User: The target is the protein component of ribonuclease P from a Flavobacteriales bacterium.

Target sequence: MYKFPKKHRLCSQSDIERLFDENNYFIYENIKVYWNLVFSEENSIKVLFAVPKKIIPKAVHRNKIKRLTRESFRKNKKILKNKNKLHLGVIYLSPEIPNFNSLEEKIKVILQRINNRL

Starting nanobody, numbered sequentially: QVQLQESGGGLVQAGGSLTLSCAVSGLIEYISKVGWFRQAPGKEREFVAAINWSGGSTYYTDSVKGRFTISRDNAKNTVFLQMNSLKPEDTAVYYCAADVFHTSVKFTRVKYADYWGQGTQVTVSS

The two are predicted to dock like this:
């Protein structure tokens, strides 16, 4: 229970391109979520977190939001019961700098919605 | 974030017509699809018709094809279900629902609804 593990980071350029090209998404409370379920090999979850510079201009604020979002996801990822490879893109689109509790509640709903569609 | 309000339900004789309305408000820019579902007494809620919010593509359950038409008034953010040639088996509570997932998957399952209206009763007498 520590930093967001490297095995859960979506880093492959081809996988990232596929995630956005498939263009499966929803928006909840100014958080845009892309998702792609790949029917192959063992269960896994890989996630890309983004906070656009156009939305949050200061790097210190973007880094805080990324840290809070990663921690919220880490604490709650067991909500996802995926049986295949799941790729996620989580994009923060609010101009506000959230507190942890409000962000965590949004992430819980997001994960529940994804799980309902698996 | 999204509110749905149905209206237009009522009592109608078999062979008659009725128009249901669904007023959509709130964060409507997040909506992918809007649909109608119905629940007859003692039965599971089932899909009736849906419309893609963008582009206006429509689709229907087989039992209502050719009799029901779903449409949208973009100016008022209202979705309509025109029900013609009504039969007693169309008797149900009709629910408007919204799907906020932008995917190619059709909005035909209750579990895909992220928002529901309160429902409006349609009763078709023989």

The structures and effects discussed here come from structure prediction, with no binding measurements behind them.

What does H102D do? In the binder's CDR3, His102 packs against the target's Tyr25 and hydrogen-bonds to it, both backbone to backbone and through a further bond.

Expert: It is expected to reduce affinity. The variant has no reliable docked position, perhaps because aspartate cannot reproduce histidine's combination of ring packing and hydrogen bonding.

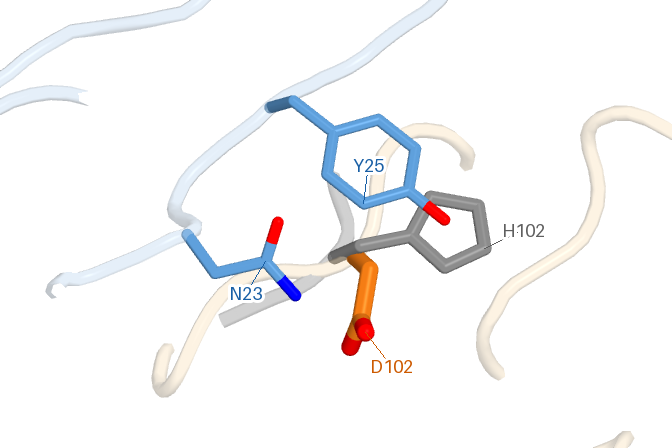
H102D overlaid on the earlier pose near target Asn23 and Tyr25, with the old side chain gray, the new one orange and target residues blue. Dashes in these pictures mark polar contacts in a single prediction; only those that persist from model to model count as bonds in the text.

User: And Y30I? Tyr30, in CDR1, rests on the target's Ile27 and hydrogen-bonds to its Asn30.

Expert: Affinity is expected to rise, so this becomes the working design. Ile30 gives up the hydrogen bond but still lies against Ile27, suggesting that a compact side chain is enough here.

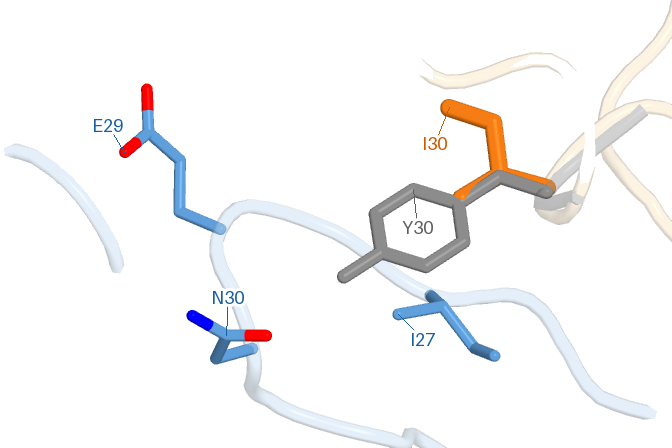
Y30I with target Ile27, Glu29 and Asn30.

User: Thr103, in CDR3, sits against the target's Asn24 and Trp35. What about T103D?

Expert: This change is expected to enhance affinity and is carried forward. Asp103 keeps both contacts and adds a salt bridge to target Arg117. That pairing probably outweighs the costs: binder Tyr112 loses a backbone hydrogen bond to Arg117, binder Asp114 loses its salt bridge there, and the binder's positive Lys33 now lies near that arginine.

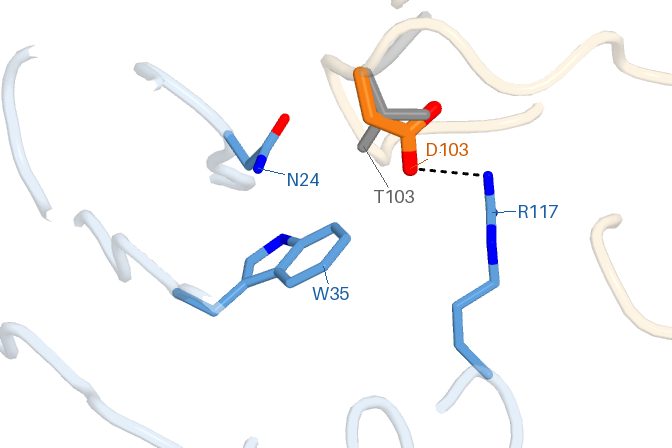
T103D with target Asn24, Trp35 and Arg117.

User: What about K111H, where the CDR3 lysine only grazes the target's Asn116?

Expert: Expected affinity is essentially unchanged, and Lys111 stays. Histidine makes just as little contact, which may explain the tie.

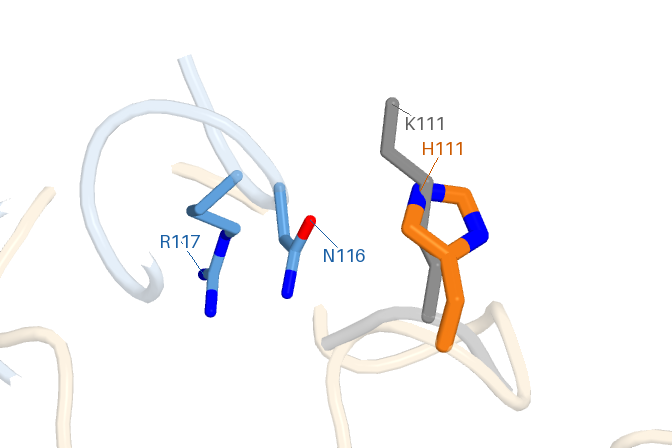
K111H with target Asn116 and Arg117.

User: D103L/Y115L replaces that bridging aspartate and a CDR3 tyrosine that hydrogen-bonds to the target's Arg113. What happens?

Expert: Together they are expected to reduce affinity sharply. No dependable binding arrangement emerges. Leucine can supply neither polar interaction, though the pair doesn't reveal which change matters more.

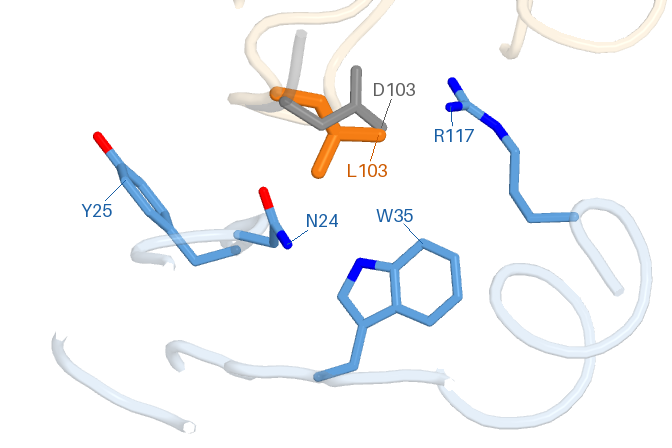
D103L with target Asn24, Tyr25, Trp35 and Arg117.

User: And D103M alone, at the residue touching target Asn24, Trp35 and Arg117?

Expert: A large loss of affinity is expected, and the binder's placement is again uncertain. Methionine is long and uncharged, so it probably suits this spot beside an arginine poorly.

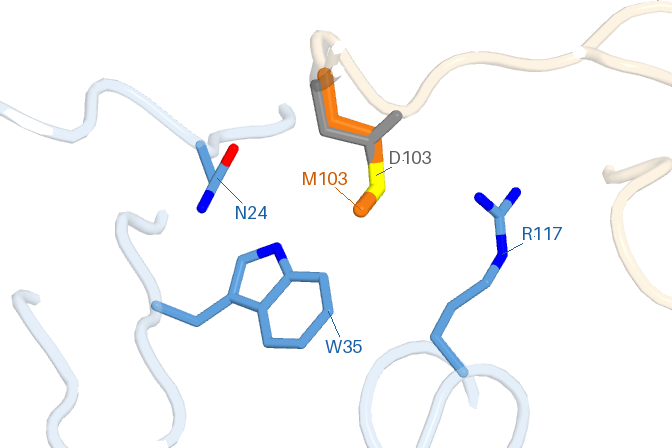
D103M with target Asn24, Trp35 and Arg117.

User: How does H102F fare, putting another ring where histidine packs and hydrogen-bonds with target Tyr25?

Expert: It is expected to reduce affinity greatly. Phe102 retains the packing and backbone pairing but lacks the additional hydrogen bond. The binder also shifts, and its Asp103 leaves target Trp35. Histidine's polar ring may help hold the loop in position.

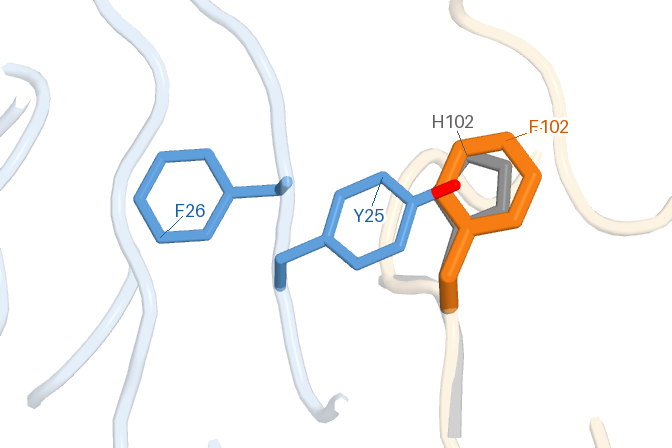
H102F with target Tyr25 and Phe26.

User: What does Y115Q do by itself, given the tyrosine's hydrogen bond to target Arg113?

Expert: Lower affinity is expected. Gln115 makes no lasting contact with the target. Glutamine can form hydrogen bonds, but it may lack the reach and rigidity needed for this one.

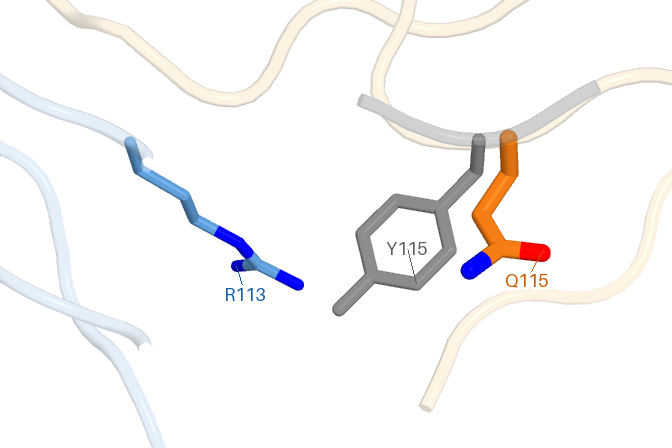
Y115Q with target Arg113.

User: Tyr112, in CDR3, lies against the target's Arg117. What about Y112L?

Expert: The change is expected to reduce affinity. Leu112 still meets Arg117, but binder Asp103 loses contact with target Trp35. A flat aromatic ring may support the arginine and the neighboring loop better.

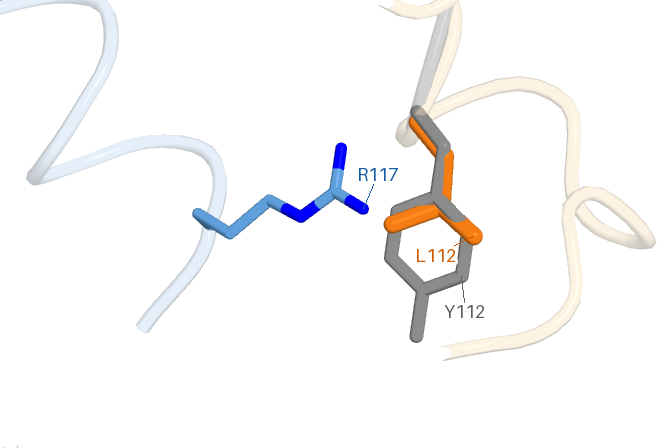
Y112L with target Arg117.

User: And D103G/Y112F, changing both the aspartate that bridges to target Arg117 and the tyrosine resting on it?

Expert: Expected affinity falls steeply. Gly103 only brushes target Asn23 and Asn24. Phe112 packs against Arg117 and gains a backbone hydrogen bond to it, while binder Lys33 is no longer close to that arginine. Losing the aspartate is a plausible cause, given D103M, but neither change is isolated.

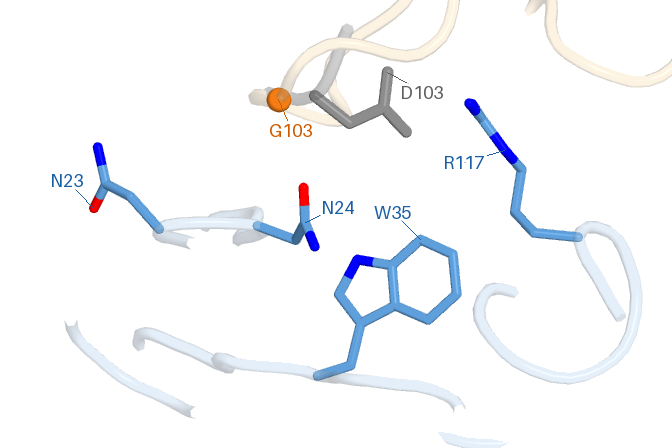
D103G with target Asn23, Asn24, Trp35 and Arg117.

User: K111H/D114N alters two CDR3 residues that make only glancing contact, with target Asn116 and Arg113 respectively. What is the result?

Expert: The pair is expected to enhance affinity, and both changes enter the working design. His111 forms a backbone hydrogen bond with Asn116, while Asn114 remains marginal at Arg113. Since K111H alone made no difference, the gain seems to need D114N, either by itself or in combination.

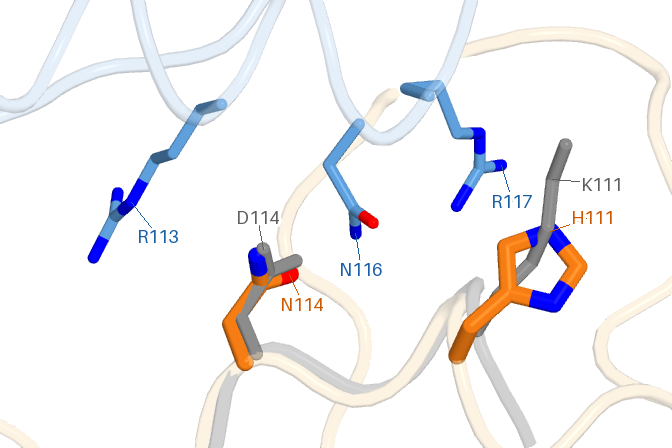
K111H/D114N with target Arg113, Asn116 and Arg117.

User: What about I30T, at the residue resting on target Ile27?

Expert: Affinity is expected to hold about level, and Ile30 is kept. Threonine also packs against Ile27, and the binder's framework Gln1 gains contact with target Tyr28. Either compact, branched side chain appears adequate.

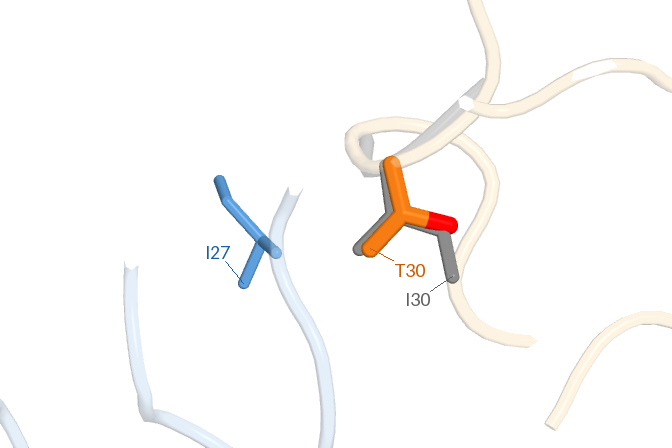
I30T with target Ile27.

User: Val100, in CDR3, skims the target's Tyr25, Phe26 and Arg113. What does V100F do?

Expert: It is expected to reduce affinity substantially. Phe100 makes no closer contact with them. Binder Val105 now meets target Arg117, but binder Tyr115 loses its hydrogen bond to Arg113, so the extra bulk may rearrange the loop.

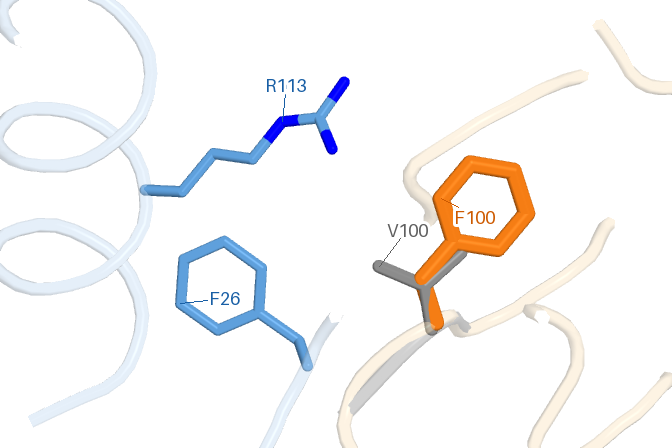
V100F with target Phe26 and Arg113.

User: And D103H, replacing the aspartate's packing on target Asn24 and Trp35 and its salt bridge to Arg117?

Expert: Much lower affinity is expected. His103 packs against all three and hydrogen-bonds to Arg117, and binder Lys33 no longer sits near that arginine. Even so, a hydrogen bond apparently cannot replace the charge pairing.

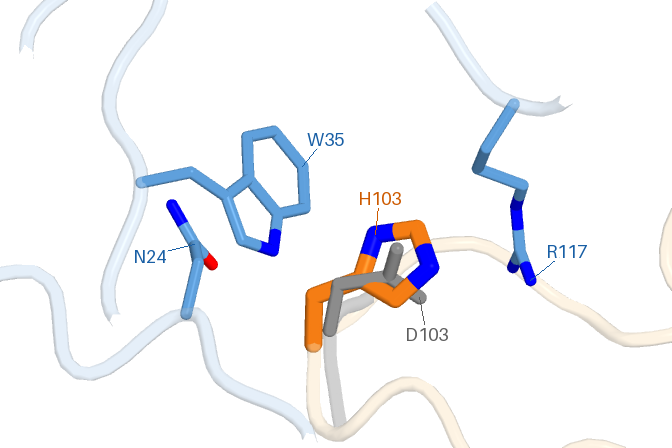
D103H with target Asn24, Trp35 and Arg117.

User: K33E/D99K reverses two charges. Lys33, in CDR1, sits near the target's like-charged Arg117, and Asp99, in CDR3, forms a salt bridge with it. What follows?

Expert: The swap is expected to reduce affinity heavily. Neither new residue holds a contact with the target. A possible repulsion disappears, but so does a salt bridge, which may matter more; the separate effects are unknown.

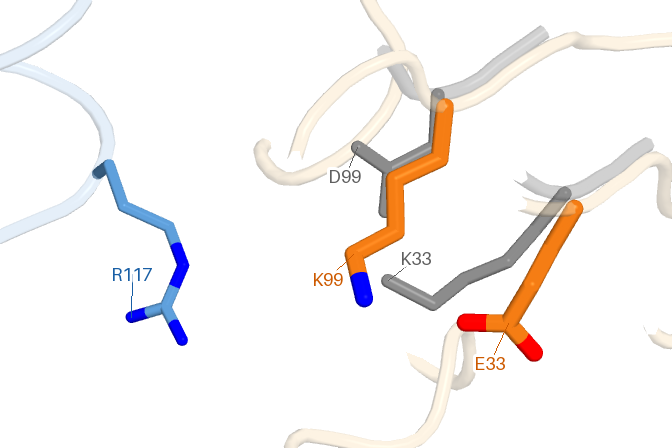
K33E/D99K with target Arg117.

User: What about F101E/Y112K? Phe101, in CDR3, nestles against target Phe26, Trp35, Arg113 and Arg117, and Tyr112 also rests on Arg117.

Expert: A major drop in affinity is expected. The model finds no convincing way to dock this variant. Burying glutamate among aromatic rings and placing lysine beside arginine could each be costly.

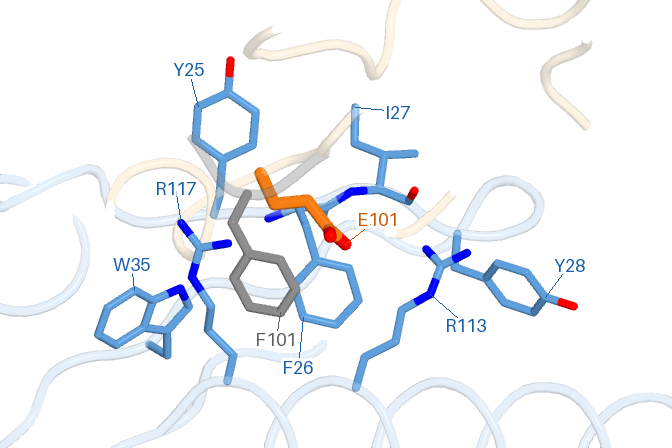
F101E overlaid on the earlier pose, with target Tyr25, Phe26, Ile27, Tyr28, Trp35, Arg113 and Arg117.

User: And N114S, where the asparagine hardly reaches target Arg113?

Expert: This is expected to reduce affinity by a wide margin. Ser114 is equally peripheral, and binder Val105 gains contact with target Arg117. These contacts don't explain the loss.

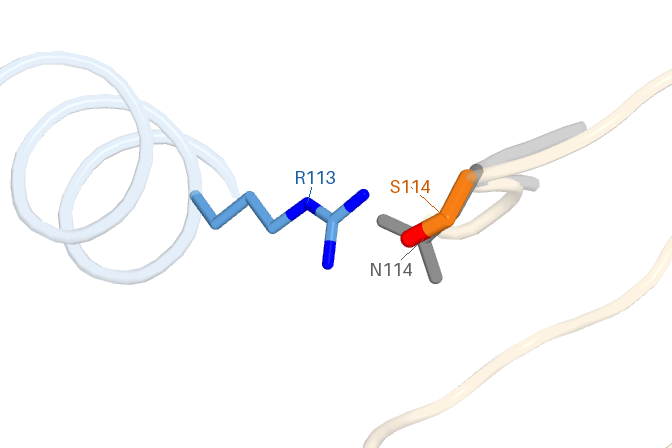
N114S with target Arg113.

User: Which design is best overall?

Expert: The working design carrying Y30I/T103D/K111H/D114N. It is expected to enhance affinity greatly over the start, and its interface is predicted with confidence.

Its sequence: QVQLQESGGGLVQAGGSLTLSCAVSGLIEIISKVGWFRQAPGKEREFVAAINWSGGSTYYTDSVKGRFTISRDNAKNTVFLQMNSLKPEDTAVYYCAADVFHDSVKFTRVHYANYWGQGTQVTVSS

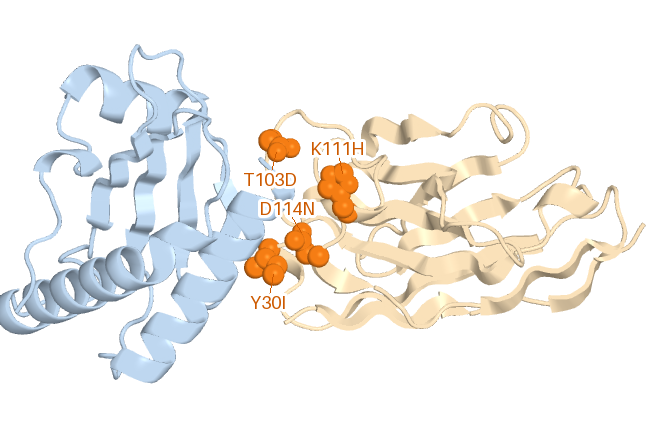
The final complex, with the target pale blue, the binder pale orange and side chains that differ from the start shown as orange spheres.

User: What does this target want from a binder?

Expert: The predictions favor a CDR3 that spans the target's aromatic strand residues and its helical arginines. Target Arg117 is central, taking salt bridges from binder Asp99 and Asp103 and aromatic packing from Tyr112. Binder Phe101 lies against both target arginines, Arg113 and Arg117, as well as Phe26 and Trp35. The polar ring of binder His102 suits target Tyr25, and binder Tyr115 supplies a hydrogen bond to Arg113.

Around that core, they favor compact isoleucine or threonine at binder position 30, against target Ile27, and His111 paired with Asn114. They disfavor replacing the binder's Asp103, His102 or Tyr115, adding bulk at 100, or putting leucine at 112 or serine at 114. The paired changes that reverse the charges at 33 and 99, or put charges at 101 and 112, are also best avoided.